# Mutating a nanobody against a DNA-binding protein

The nanobody covers a surface built from several helices of its target, a DNA-binding protein, and from stretches near both ends of that chain.

Target sequence: MATQKALTPDQVKQRFRQRGITITQWAAEHGYKRNAVYRVLNGFDKANYGQAHDIAVALGLKACDPVAA

Starting nanobody: EVQLVESGGRLVRTGGSLRLSCAASGRTSSPAFMGWFRQAPGKEREVVAAINLLTGITWHADFVKGRFTISRDNAKNTVYLQMNSLKPEDTAVYYCAAGRPSGSGIYFYYWGQGTQVTVSS

Computed backbone of the complex, before any changes:
Amino acid sequence: MATQKALTPDQVKQRFRQRGITITQWAAEHGYKRNAVYRVLNGFDKANYGQAHDIAVALGLKACDPVAA
Amino acid sequence: EVQLVESGGRLVRTGGSLRLSCAASGRTSSPAFMGWFRQAPGKEREVVAAINLLTGITWHADFVKGRFTISRDNAKNTVYLQMNSLKPEDTAVYYCAAGRPSGSGIYFYYWGQGTQVTVSS
């Protein structure tokens, strides 16, 4: 069965280029501060908890199970 | 706010194929994920498939076993569910949903009105 796989930071940056959007624009559109997204994407935040973890999942850096409740 | 409009549900024969579409509109807040859910009469709603809108990475429930494929079209801001090898058990109302990560999963907070898929013997 297909499962979501984690991407590397470089792969995520490639997706931003493919979509033609910036980290700043993406952060604003998703309600995150730019610096919070920057820290997660570049490995300055391990993203094990809270909003940082949610950011990592949204970026594709961490896998998640999309099962609702 | 995001608005979701599903289309494509109809009556099909067992073994047939069908493609559902979900058009997303609204620009104030983009969802991180979109997905397809289904609910048959008297049963709980269940997730069928999901896609990460940034990365294009997909997830499919085990019960579809490669028969269904979620995809997206960035140019049209649309997601699809390709449904092959349909069985009567797939008869349900199919809902498009949009969500974001929350804790260990995805919280889906925008929902379409649903589109009926009926699979006859």
């Amino acid at each position: 069965m297909a499962t979501q796989k984690a991407l590397t930071p470089d792969q995520v940056k490639q997706r931003f280029r493919q979509r033609g959007i910036t980290i700043t624009q993406w952060a604003a559109e998703h309600g995150y501060k730019r610096n919070a997204v920057y820290r997660v994407l570049n490995g300055f935040d391990k993203a094990n908890y809270g909003q940082a973890h949610d950011i990592a999942v949204a970026l594709g850096l961490k896998a998640c199970d999309p099962v609702a409740a | 706010e995001v608005q979701l409009v599903e289309s494509g549900g109809r009556l099909v024969r067992t073994g047939g194929s069908l493609r559902l579409s979900c058009a997303a509109s609204g620009r104030t807040s983009s969802p991180a994920f979109m997905g397809w859910f289904r609910q048959a009469p008297g049963k709980e709603r269940e997730v069928v498939a999901a896609i990460n809108l940034l990365t294009g990475i997909t997830w499919h429930a085990d019960f579809v076993k490669g028969r269904f494929t979620i995809s997206r079209d960035n140019a049209k801001n649309t997601v699809y569910l390709q449904m092959n090898s349909l069985k009567p058990e797939d008869t349900a109302v199919y809902y498009c949903a949009a969500g974001r990560p929350s804790g260990s999963g995805i919280y889906f907070y925008y929902w379409g009105q649903g589109t009926q898929v009926t699979v006859s013997s």

All structures and binding effects here are computed, not measured. Numbering runs sequentially along each chain, not by an antibody scheme.

Initially, CDR1 lies beside target E29 and H30, CDR2 reaches target L7, R15 and F16, and CDR3 spans target D54 to P66. Each variant is compared with the parent sequence, the best design so far, and its mutations are kept only if it improves on that sequence.

## A32N and L54V

A32N with L54V underperforms severely in silico. In the parent sequence, L54 nestles against target R15, F16, W26 and L59, while A32 grazes target H30 and A58. The variant cannot be placed reliably. Valine may be too short for the hydrophobic patch, or asparagine may fit poorly where alanine sat.

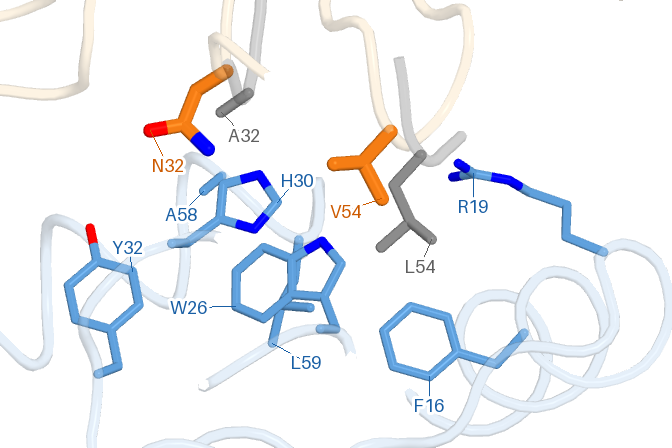
L54V and A32N near target F16, W26, H30 and A58, with old side chains gray, new ones orange and target residues blue. Throughout, dashed lines are the polar contacts of just the one model drawn; only those that persist from model to model count as bonds in the text.

## T58R and S102H

T58R and S102H are predicted to be tolerated, without gain. Arginine loses threonine's faint contact with target T3 and Q4, and histidine, like serine, only skims target D54. Neither original side chain appears to contribute much here.

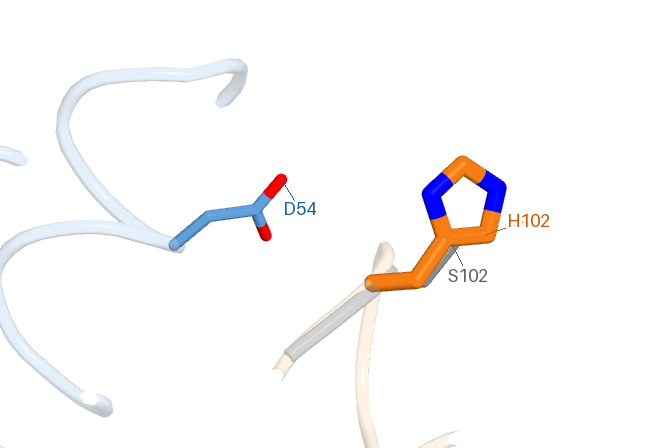
S102H beside target D54.

## T28R and T55E

The calculation strongly disfavors T28R with T55E and gives no dependable pose. T28 only brushes target E29, whereas T55 rests on target L7 and makes a backbone hydrogen bond to target R15. A carboxylate beside that leucine is a plausible cause, though T28R may contribute.

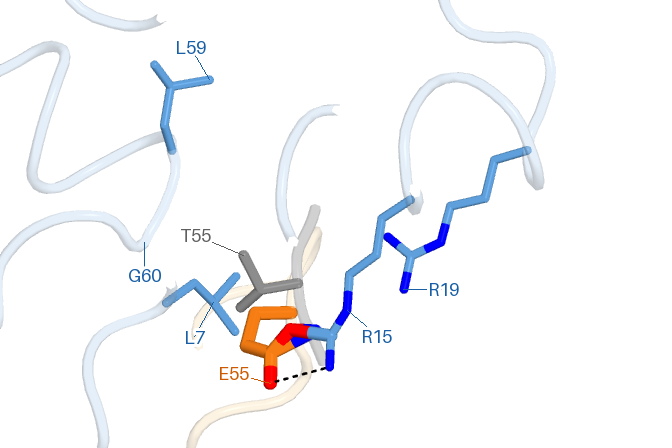
T55E among target L7, R15, R19 and L59.

## R100K and F108L

R100K with F108L leaves predicted binding about the same. Lysine gives up arginine's hydrogen bonds to target Y32 and the target H30 backbone, and leucine loses light contact with target P66 and A68. Those hydrogen bonds therefore seem dispensable.

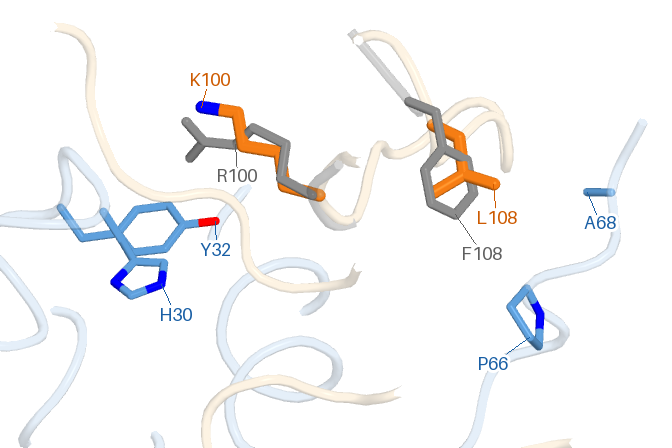
R100K and F108L with target H30, Y32, P66 and A68.

## S30A and S104P

S30A with S104P is neutral in silico. Binder position 30 loses its backbone hydrogen bonds to target E29 and H30, while proline, like serine, stays at the fringe of target C64 and D65. Both sites look permissive.

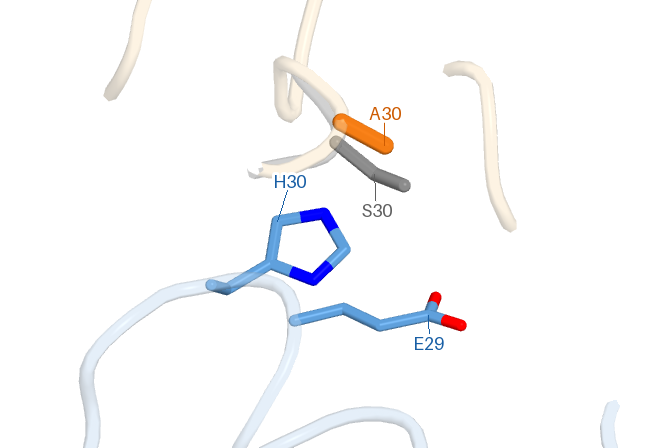
S30A beside target E29 and H30.

## T55S and I57L

T55S with I57L is predicted to bind better and becomes the parent sequence. Serine preserves threonine's contacts with target L7 and R15. Leucine still lies against target Q4 and L7 and now reaches target G60.

Nearby, binder N52 gains a hydrogen bond to the target V57 backbone, and binder T58 forms hydrogen bonds with target Q4. Removing β-branched side chains may let CDR2 settle more closely, although neither mutation can be credited alone.

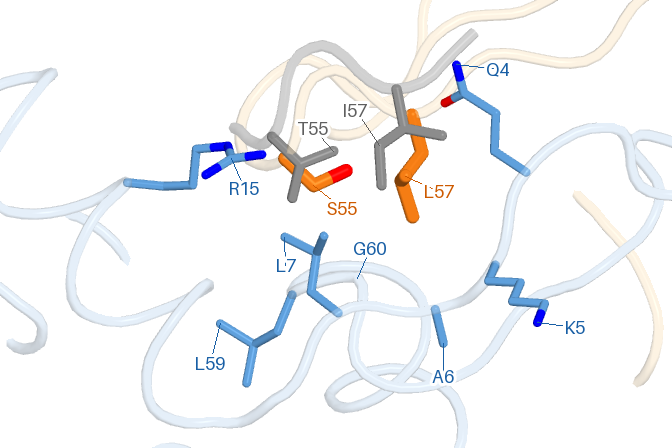
I57L and T55S with target Q4, L7, R15 and G60.

## G103R and F108N

G103R with F108N is inferior by the score. Arginine keeps glycine's backbone hydrogen bond to target D54 but adds no salt bridge, and asparagine loses a slight contact with target P66. Binder L57 also leaves target G60, and binder W59 leaves target A2 and D65, so the cost may be indirect.

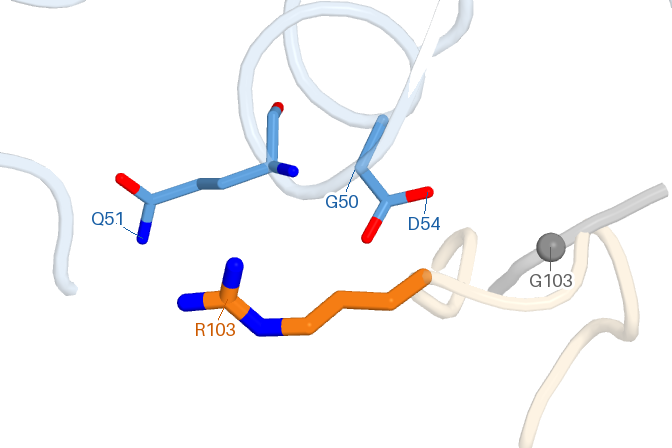
G103R near target G50, Q51 and D54.

## S30R and S102K

The calculation is indifferent to S30R with S102K. Arginine trades serine's hydrogen bond to target E29 for packing, and lysine remains as marginal to target D54 as serine was. Neither positive charge forms a salt bridge with its acidic neighbor, which may explain the lack of benefit.

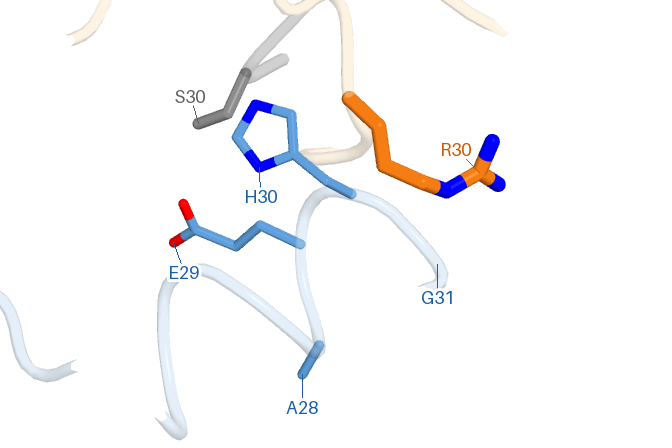
S30R beside target E29 and H30.

## P31H and G56E

P31H with G56E outperforms the parent sequence by a wide margin in silico, and both are carried forward. Where proline only grazed target H30, histidine makes a backbone hydrogen bond to it, perhaps because removing the proline ring frees the main chain. Glutamate keeps glycine's glancing contact with target Q4 and just reaches target R15.

Farther away, binder I106 gains a main-chain hydrogen bond with target D65, and binder V47 and L57 meet target P66 and A6, respectively. The whole nanobody may be seated better.

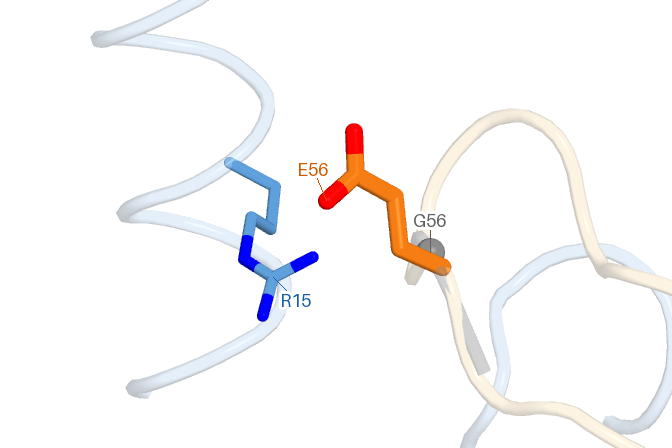
G56E beside target R15.

## H31F and I106R

H31F with I106R is predicted to be very damaging. Phenylalanine retains the backbone bond to target H30, which directs suspicion to CDR3. There I106 lies against target C64 and D65 and pairs, like a β-strand, with the backbone of target D65 and V67. Arginine loses all of this and merely brushes target A69.

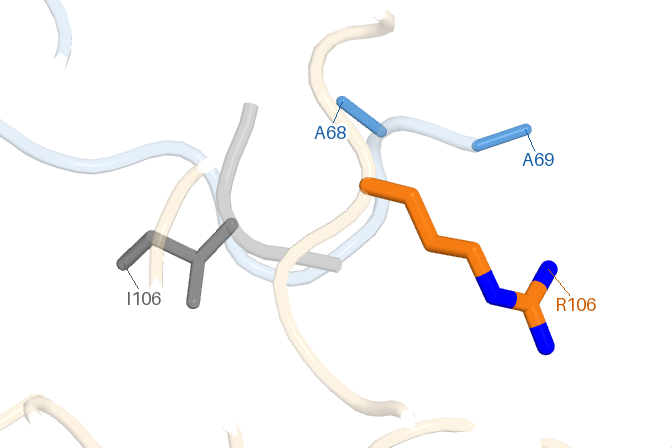
I106R near target A68 and A69, with the old binder laid onto the new pose.

## N52V and G105M

N52V with G105M is predicted to bind far worse. The N52 amide hydrogen-bonds to the backbone of target V57 and A58, which valine's side chain cannot do. Methionine loses glycine's light contacts with target C64, D65 and V67, and neighboring binder I106 lets go of target D65. Either disruption could account for the result.

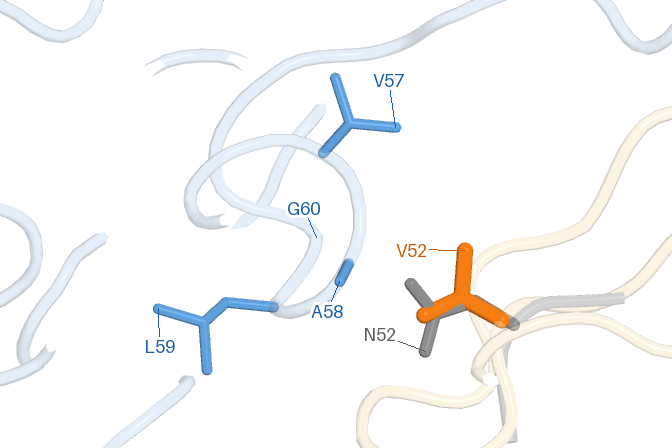
N52V beside target V57, A58, L59 and G60.

## S55V and E56G

S55V with E56G comes out level by the score. Valine maintains serine's contacts with target L7 and R15 and adds packing on the latter, while glycine drops glutamate's slight contact with target R15. Unless valine is compensating, this suggests that P31H supplied most of the earlier gain.

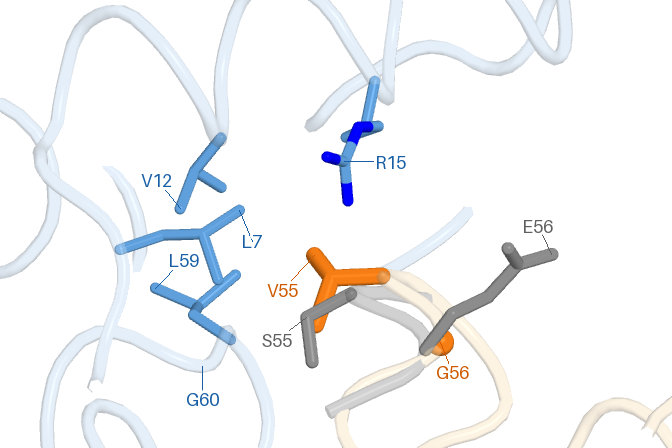
S55V and E56G with target L7, V12 and R15.

## S55T and I106K

S55T with I106K is heavily disfavored by the calculation. Threonine, the starting residue, touches target L7 and R15 as serine does. Lysine, like arginine before it, abandons the packing and backbone pairing along target C64 to V67. The likelier culprit is thus a long, charged side chain at binder position 106.

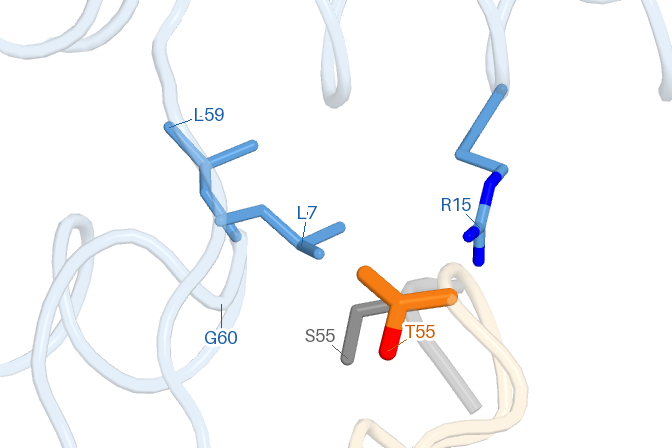
S55T with target L7, R15, L59 and G60.

## T58Y and G103Y

T58Y with G103Y underperforms in silico. Y58 keeps a backbone bond to target Q4 but replaces threonine's side-chain hydrogen bond with packing. Y103 retains the backbone bond to target D54 and adds one to target H53. Elsewhere, contacts with target K5 and D65 are lost. Both variants that enlarge binder G103 fare worse, hinting that glycine suits this loop, though neither isolates it.

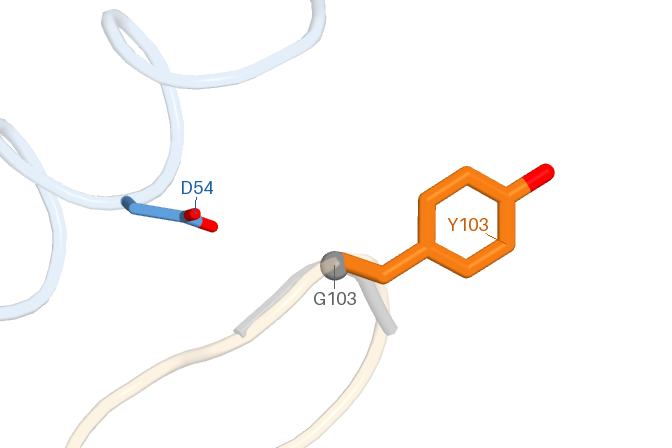
G103Y beside target D54.

## P101V and I106K

P101V with I106K is markedly inferior by the score. Valine covers target D54, V57 and A58 much as proline does, but lysine holds no stable contact with the target. A large loss with a different partner mutation strengthens the case against I106K.

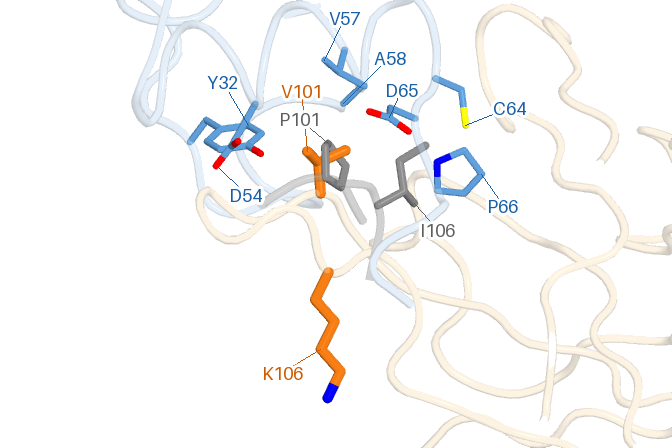
P101V and I106K with target D54, V57, A58, C64 and D65.

## L54M and W59M

The calculation favors L54M with W59M, and this variant becomes the parent sequence. M54 stays on target R15 and F16, exchanges target W26 and L59 for R19 and I21, and adds a backbone bond to target R19. M59 loses tryptophan's hydrogen bond to target D65, keeps target P66 and picks up target T3.

Binder T58 also gains main-chain pairing with target Q4. Flexible, nonpolar methionines may follow these surfaces more closely, but their contributions cannot be separated.

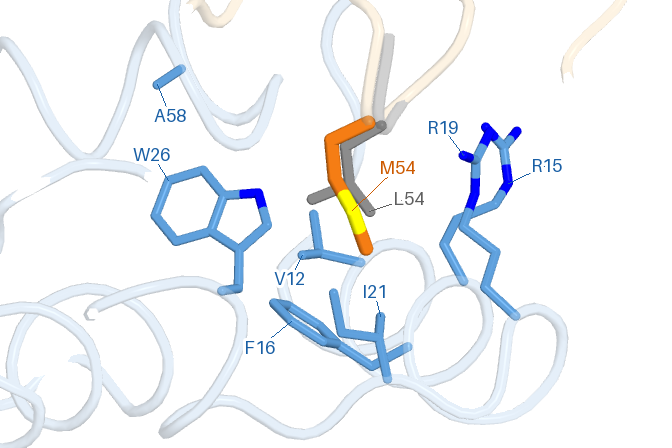
L54M among target R15, F16, R19, I21 and W26.

## I106W and Y107I

Predicted binding falls sharply with I106W and Y107I. Tryptophan preserves the backbone pairing with target D65 and V67 but swaps contact with target V57 for P66. I107 holds target V67 and loses tyrosine's reach to target A69. These modest shifts do not readily explain so large a drop, although indole may be too bulky here.

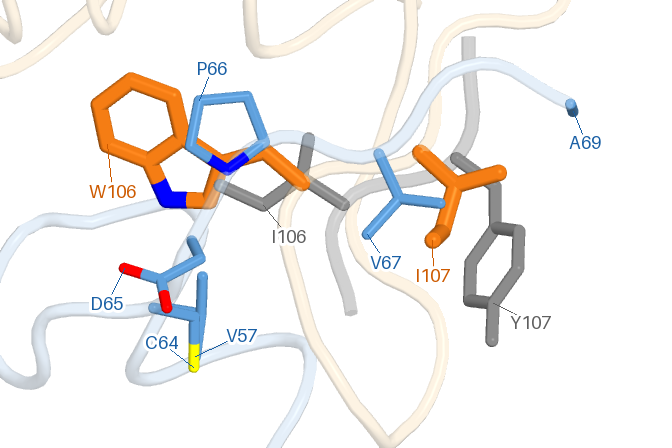
I106W and Y107I with target V57, C64, P66, V67 and A69.

## The resulting design

The best design is the L54M and W59M variant, which also inherits P31H, T55S, G56E and I57L. It is predicted to bind far better than the starting nanobody, with a confidently modeled interface.

Final sequence: EVQLVESGGRLVRTGGSLRLSCAASGRTSSHAFMGWFRQAPGKEREVVAAINLMSELTMHADFVKGRFTISRDNAKNTVYLQMNSLKPEDTAVYYCAAGRPSGSGIYFYYWGQGTQVTVSS

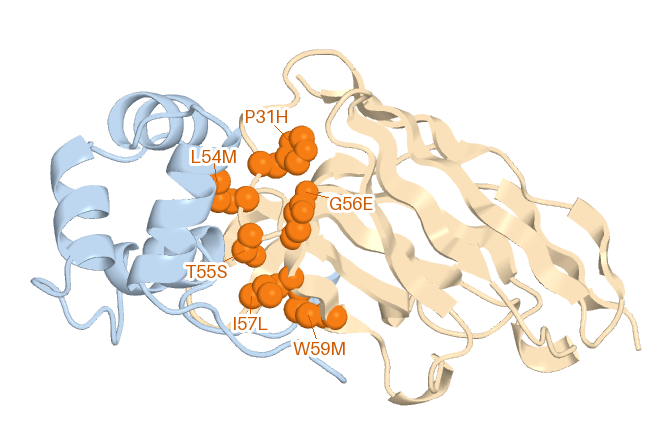
The final complex, with the target pale blue, the binder pale orange and side chains that differ from the start as orange spheres.

## What this target wants from a binder

The predictions favor nonpolar packing combined with hydrogen bonds to the target's backbone, chiefly from CDR2 and CDR3. Because the mutations come in pairs, preferences at single positions remain inferences.

In CDR2, the favored pattern is asparagine at 52 for the backbone of target V57 and A58, a long nonpolar residue at 54 against target F16, and a small uncharged one at 55 beside target L7. Leucine, threonine and methionine at 57 to 59 then follow the target's N-terminal stretch. In CDR3, isoleucine at 106 and tyrosine at 107 suit the target's C-terminal strand. In CDR1, histidine is preferred to proline at 31, while binder positions 30, 56, 100, 102 and 104 appear to tolerate the changes tried.

The calculations argue against positive charge at binder position 106. More tentatively, they disfavor tryptophan there, glutamate at 55, valine at 52 or 54, and bulky replacements for the glycines at 103 and 105.